An antibody against an HNH endonuclease, one mutant at a time

The target is a bacterial HNH endonuclease, or perhaps one domain of it. HNH endonucleases are enzymes that cut DNA. The binder is an antibody Fv, a heavy-chain and a light-chain variable domain. All the structures and binding effects described here come from computation, not measurement.

Target sequence: MTTTTSDFRNELIRLLAKAQEFGFIAVDINAGQIHRRVGDYPGKDHRMPACCAAMLGTMTLDDEIVVQPPSGKGARLTIRYRLPRPPVK

Starting design, heavy chain and then light chain: VH: QVQLQESGPGLVKPSETLSVTCTVSGGGESISPYAWGWIRQPPGKGLEWIGSIYFDGLIDYNPSLKSRVTISVDTSKNQFSLKLSSVTAADTAVYYCARLINESIKYYSPNSDGYQEHWGQGTLVTVSS VL: DIQMTQSPSTLSASVGDSVTITCRASQSVLSYLAWYQQKPGKAPKLLIYKASTLQSGVPSRFSGSGSGTEFTLTISSLQPDDFATYYCQQGLDPPWTFGQGTKLEIK

Predicted starting complex, target first:
């Protein structure tokens, strides 16, 4: 079973919603931690580029990359997401 | 001020299951929305992270122990517990629970979850026949 | 896993001295590094996190510096209370690995 960008996006949205529920105004999310929550990481069948794409694709202009890895392997990618999230359209 | 206290049997036989419970009290604190961790230290040796419970309820384990370790939460008792199965003498250690750092009441950072700001006093668990 | 190596393993010093303890990571941890103090029979106590941020209640004679793979803990004007074992810990990627410790002994 291959994890997809949709799987990573759904987990990110769940985590952001949980952080918003607790009243946080921002949350830093690390790509490795998202992938560990979805599964198959660490491991040879990981889909870290898809995880990073989901994280980057969910950013708004108020969000900030706080760690940008230099390679295409982006487990260290860390984004600060501002809360509350605007509605998804 | 948050207080953490470890409890459990101090002696466990080889091949059995080690069990420690952390009770959180003081200052009106609860398990949520904080992150919590388990760390162990064999006598005279260094520290090893065992696993953590994050603000969203996810439980993550050190890969070196993942096949043998279970962490569980009882929010009604403000407790979280560690079980380690199939123990050997190498599992003899002081077991600590801890609350991970929260830099701000306004935001949560999972990358700061590696740091333990409040520790319990620890409980020695000895694995011996 | 990111391996953390401390040096020296043991350090002897006198009250009033200044000492430096070094922590090296096997790969860059950026600035995600903490320092702990542990006395015999006690739990570790957080001193510094994010390489240089002093935890509330820790005396200013403790300072941390470094980034990437090389980090230092400096204790200026040692007090009797400072003789303990010190551990570093990386906070970038799990597993959250610790250094093997540096024992600071009274000379």

Residue numbers simply count along each chain as shown, not by an antibody numbering scheme.

The site on the target combines a greasy patch with a good deal of charge. Target L15, A19, F22, F24 and I25 offer hydrophobic surface. Around them sit the positively charged R14, K18, R36, R37, R76 and R80, with the acidic E11 and D28 as exceptions. One target strand, running through I25, A26, V27 and D28, can also pair with a binder loop through backbone hydrogen bonds.

In the starting model the heavy chain does most of the work. Heavy-chain P33 and F55 cover the greasy patch, heavy-chain D56 forms salt bridges with target R14 and R37, and heavy-chain K106 and Y108 hydrogen-bond through their backbones to the target strand. The light chain sits at the edge, near target V67, R76 and R36. Each mutant below is compared with the parent sequence, meaning the best design so far.

1. The first mutant joins three swaps, heavy-chain Y54S/K106R and light-chain L30Y. It is predicted to bind better than the starting design, so all three swaps carry forward. Heavy-chain Y54 only grazes target R37, while S54 hydrogen-bonds to it. Heavy-chain R106 keeps the backbone bond and the packing that K106 has with target I25. Light-chain Y30 still rests on target V67 and now reaches R76, where the larger aromatic ring may offer more contact surface. The three swaps arrive together, so none can claim the gain.

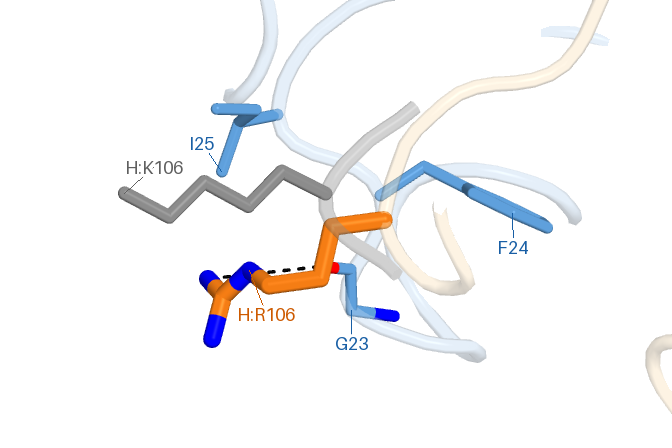
Heavy-chain K106R near target G23, F24 and I25, with the old side chain in gray, the new one in orange and target residues in blue. Throughout, dashed lines are the polar contacts of just the one model drawn; the text counts only contacts that most of the models share.

2. Next comes a single swap, heavy-chain Y107F, which removes one hydroxyl group. It is predicted to be harmless, with binding about level, and the parent sequence stays. Y107 lies against target A26, D28 and R80 and hydrogen-bonds to the last two. F107 keeps the packing but loses both hydrogen bonds. The aromatic ring probably matters more here than the hydroxyl.

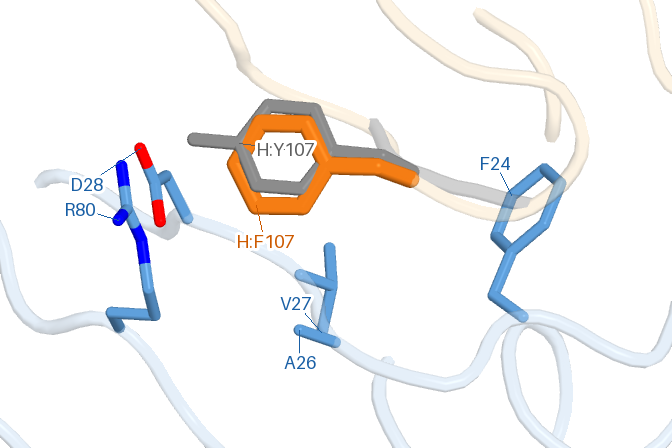
Heavy-chain Y107F beside target F24, A26, V27, D28 and R80.

3. This mutant combines heavy-chain D56G/Y108I with light-chain S28D. It is predicted to bind worse, and the parent sequence stays. In the parent, heavy-chain D56 forms salt bridges with target R14 and R37, Y108 packs against F24 and V27 and holds D28 through its backbone, and light-chain S28 lightly touches R76. The mutant has no reliable modelled pose, so its new contacts are unknown. Glycine has no charge to offer the two arginines, a plausible source of the loss, but the three swaps cannot be separated here.

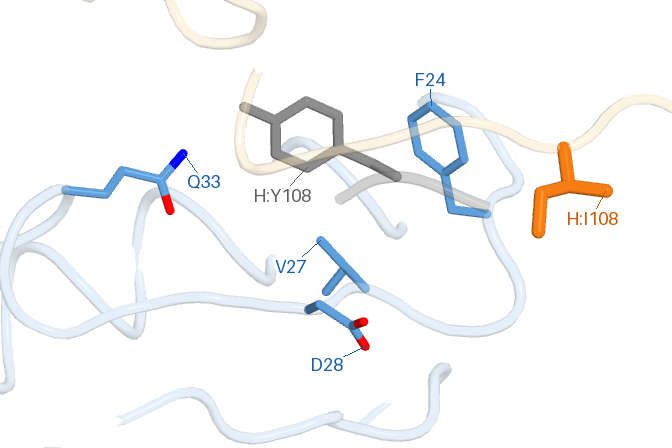
Heavy-chain Y108I laid onto the earlier design's pose, with target F24, V27, D28 and Q33.

4. Two light-chain swaps, S28H/D93E, make up this mutant. The pair is predicted to be harmless, and the parent sequence stays. H28 touches target R76 as lightly as S28 does. D93 forms a salt bridge with R76, whereas E93, with the same charge on a longer side chain, merely brushes it. That the loss costs so little suggests that this salt bridge at the edge of the site is not critical.

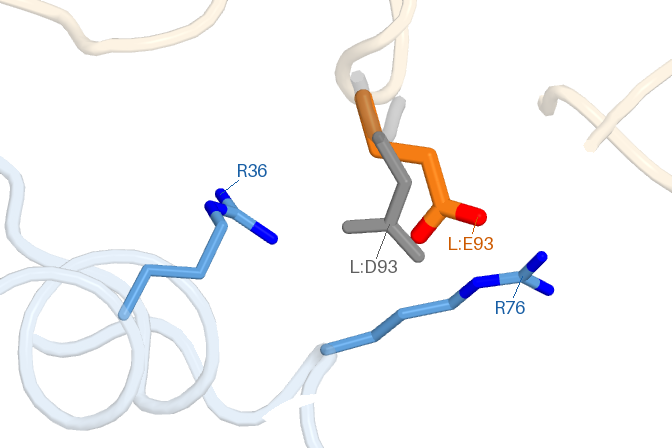
Light-chain D93E near target R36 and R76.

5. Here heavy-chain F55I is paired with light-chain L92K. The mutant is predicted to bind much worse, and the parent sequence stays. Heavy-chain F55 spreads over target L15, K18, A19, F22 and F24, while light-chain L92 packs against R76. No trustworthy pose is available for the mutant. Isoleucine is smaller than phenylalanine and has no aromatic ring, so it may cover the greasy patch less well, although L92K could share the blame.

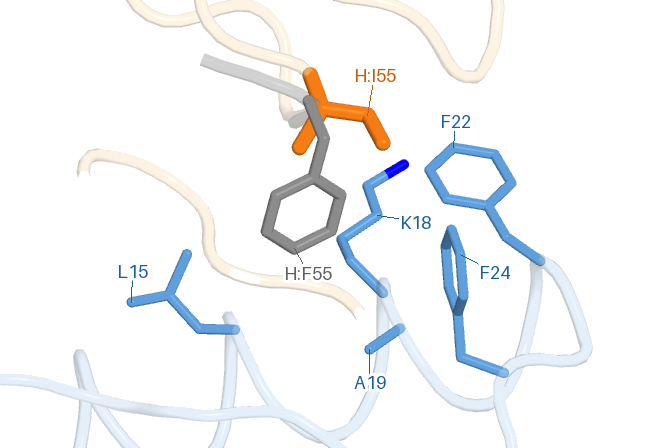
Heavy-chain F55I over target L15, K18, A19, F22 and F24.

6. Heavy-chain R106K, which restores the starting residue, is tested with light-chain Y32E. The pair is predicted to be harmless, and the parent sequence stays. K106 keeps its backbone bond to target I25 and adds one to A26. Light-chain Y32 packs on target V67, but E32 finds no steady partner. Lysine and arginine carry the same charge, and the main contacts at 106 run through the backbone, which may be why either residue serves.

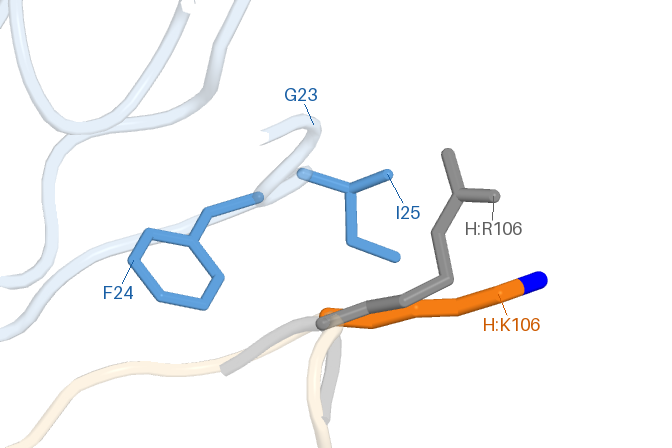
Heavy-chain R106K near target G23, F24 and I25.

7. Heavy-chain D56G now appears alone. It is predicted to bind much worse, and the parent sequence stays. D56 holds target R14 and R37 through salt bridges and packs on L15 and K18. The mutant again lacks a dependable pose, but glycine has no side chain with which to replace any of this. Losing a negative charge in front of two arginines is the likely reason. This single swap also shows that D56G is harmful without the company it had in mutant 3.

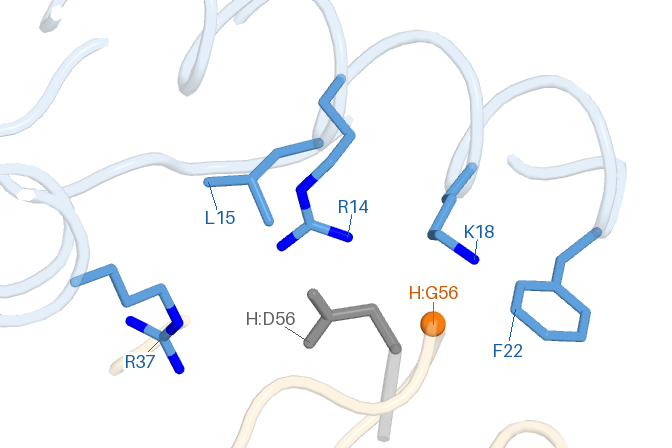
Heavy-chain D56G facing target R14, L15, K18, F22 and R37.

8. Two heavy-chain swaps come together, E103D/G114D. This mutant is predicted to bind better, and both swaps carry forward. Neither position has a steady target contact before or after, so direct contacts do not explain the gain. What changes is the pose. Heavy-chain S104 now packs on target Q33 and hydrogen-bonds to it, while Y107 gives up its packing on A26 and R80. Heavy-chain D56 also comes close to the like-charged E11. How the two swaps bring about this shift remains open.

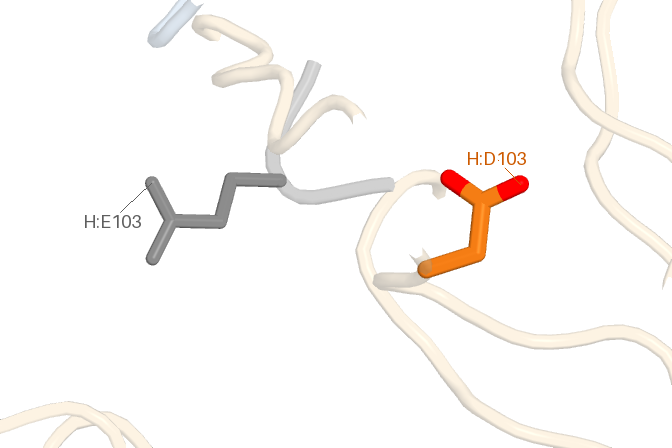
Heavy-chain E103D, with the old binder laid onto the new pose and no target residue close enough to be drawn.

9. This mutant carries heavy-chain Y107R and light-chain S28T/Y32R. It is predicted to bind much worse, and the parent sequence stays. R107 still packs on target F24, as Y107 does. Light-chain Y32 loses its hydrogen bond to target D28 and its packing on V67, while T28 touches R76 as lightly as before. Elsewhere, heavy-chain D60 loses a salt bridge with R36, and S104 lets go of Q33. Two added positive charges probably suit this arginine-rich surface poorly, though no single swap can be blamed.

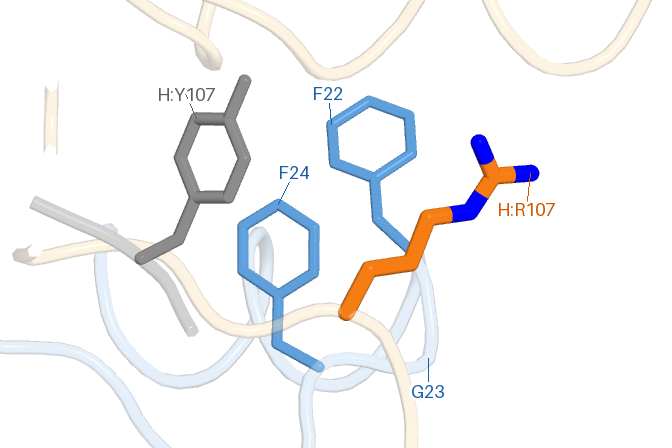
Heavy-chain Y107R near target F22, G23 and F24, with the old binder laid onto the new pose.

10. Heavy-chain Y108R is a single swap. It is predicted to be harmful, and the parent sequence stays. In the current pose Y108 pairs through its backbone with target I25 and A26, while its side chain packs on and hydrogen-bonds to D28 and R80. R108 keeps the backbone pairing and the packing on A26, but loses the side-chain links to D28 and R80. The tyrosine side chain itself therefore seems to matter.

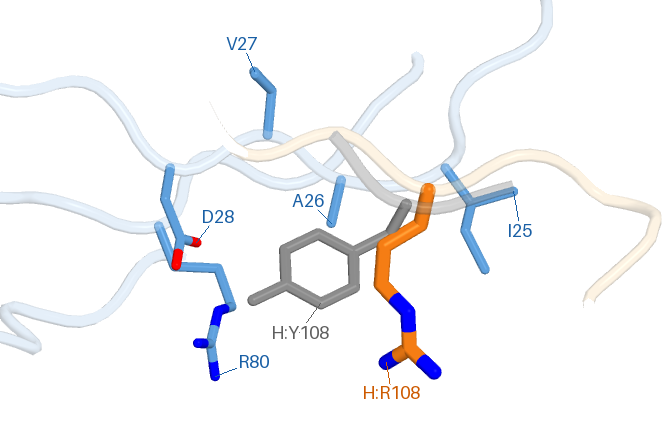
Heavy-chain Y108R beside target I25, A26, V27, D28 and R80.

11. Heavy-chain I105Q puts a polar side chain where a greasy one was. It is predicted to bind worse, and the parent sequence stays. I105 packs on target L15, whereas Q105 only brushes F24. The pose shifts as well, and heavy-chain S104 loses its hold on Q33. A polar side chain is probably a poor match for the greasy surface at L15.

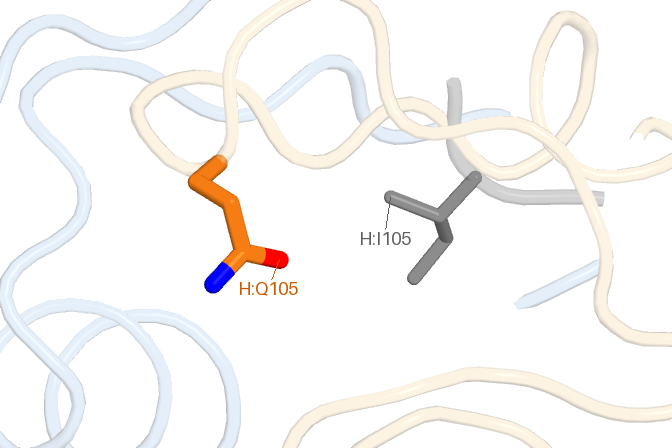
Heavy-chain I105Q, with the old binder laid onto the new pose and no target residue close enough to be drawn.

12. The same position is tried again with heavy-chain I105L. This swap is predicted to be harmless, and the parent sequence stays. L105 loses the steady contact with target L15, and heavy-chain S54 loses its hydrogen bond to R37, yet predicted binding holds. Leucine is as greasy as isoleucine, which may be why it is tolerated where glutamine is not, but the contacts alone do not settle it.

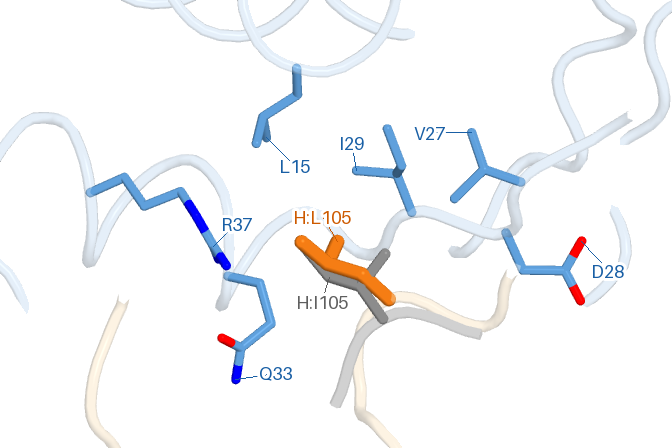
Heavy-chain I105L with target L15, V27, D28, I29, Q33 and R37.

13. Heavy-chain F55M/Y108P and light-chain S28L form this mutant. It is predicted to bind worse, and the parent sequence stays. M55 keeps target F22 and gains F24 but leaves K18 and A19. P108 packs on F24 and loses the backbone bonds to I25 and A26, along with the side-chain bonds to D28 and R80. Light-chain L28 changes little. Proline has no hydroxyl with which to replace tyrosine's hydrogen bonds, a likely part of the cost, though F55M may contribute.

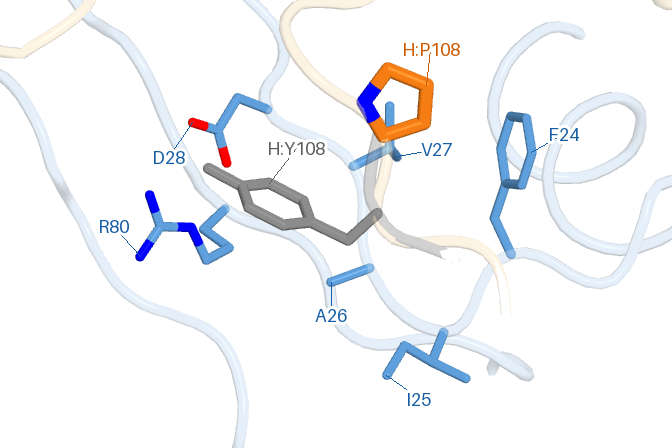
Heavy-chain Y108P beside target F24, I25, A26, V27, D28 and R80.

14. Heavy-chain Y107F returns, this time in the shifted pose. It is predicted to bind much better, and the swap carries forward. Y107 now packs only on target F24, while F107 packs on A19, F24 and V27. In mutant 2 the same swap gave up hydrogen bonds to D28 and R80. Here Y107 has none to lose, so a purely greasy ring may simply suit these greasy neighbors better.

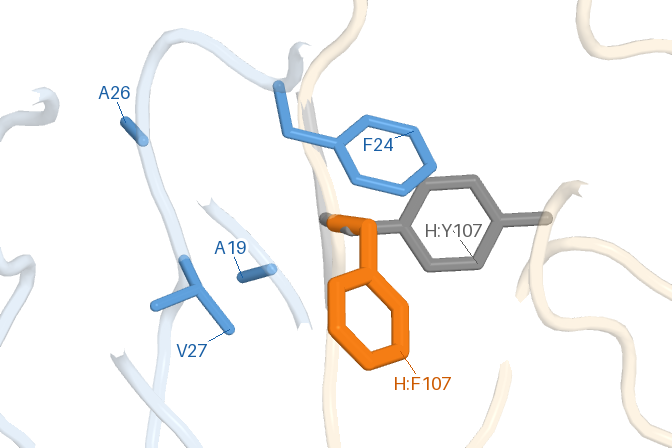
Heavy-chain Y107F among target A19, F24, A26 and V27.

15. The last mutant pairs heavy-chain S104G with light-chain P94V. It is predicted to bind worse, and the parent sequence stays. Heavy-chain S104 hydrogen-bonds to target Q33 and packs on it, while G104 only grazes Q33, D28 and N30. Light-chain P94 has no steady contact, and V94 just brushes R36. Losing the serine hydroxyl is the likelier cause, but the pair is not separated.

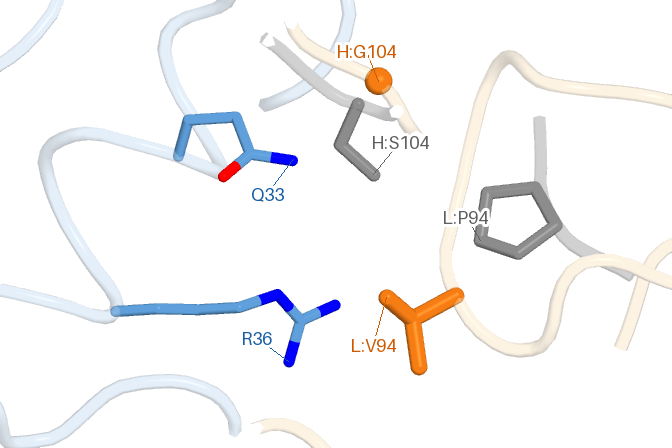
Heavy-chain S104G and light-chain P94V near target Q33 and R36.

The best design overall is therefore mutant 14. It carries heavy-chain Y54S/E103D/K106R/F107/G114D, where F107 replaces Y107, and light-chain L30Y. It is predicted to bind much better than the starting design.

Final design, heavy chain and then light chain: VH: QVQLQESGPGLVKPSETLSVTCTVSGGGESISPYAWGWIRQPPGKGLEWIGSISFDGLIDYNPSLKSRVTISVDTSKNQFSLKLSSVTAADTAVYYCARLINDSIRFYSPNSDDYQEHWGQGTLVTVSS VL: DIQMTQSPSTLSASVGDSVTITCRASQSVYSYLAWYQQKPGKAPKLLIYKASTLQSGVPSRFSGSGSGTEFTLTISSLQPDDFATYYCQQGLDPPWTFGQGTKLEIK

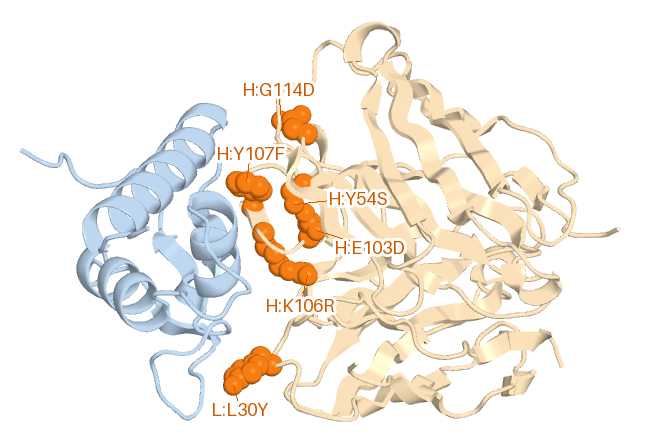
The whole final complex, with the target in pale blue, the binder in pale orange and the side chains that differ from the start as orange spheres.

What does this target want from a binder? The predictions favor a negative charge at heavy-chain 56, facing target R14 and R37; removing it alone is among the most harmful swaps. They favor a greasy residue at heavy-chain 105, where leucine is tolerated and glutamine is not, and an aromatic one at 107, where phenylalanine is harmless in one pose and very helpful in another. Tyrosine looks best at heavy-chain 108, since arginine alone is harmful and isoleucine and proline appear only in losing combinations.

Other lessons are less certain. Phenylalanine at heavy-chain 55 and serine at 104 look worth keeping, but their replacements were tested only alongside other swaps. Heavy-chain 106 accepts lysine or arginine, and the light-chain edge seems more forgiving, with S28H/D93E harmless as a pair. Extra positive charge is best avoided near the target's arginines: Y108R is harmful alone, and L92K, Y107R and Y32R all occur in mutants predicted to bind much worse. Finally, E103D/G114D is a reminder that swaps without direct contacts can still coincide with a better predicted pose.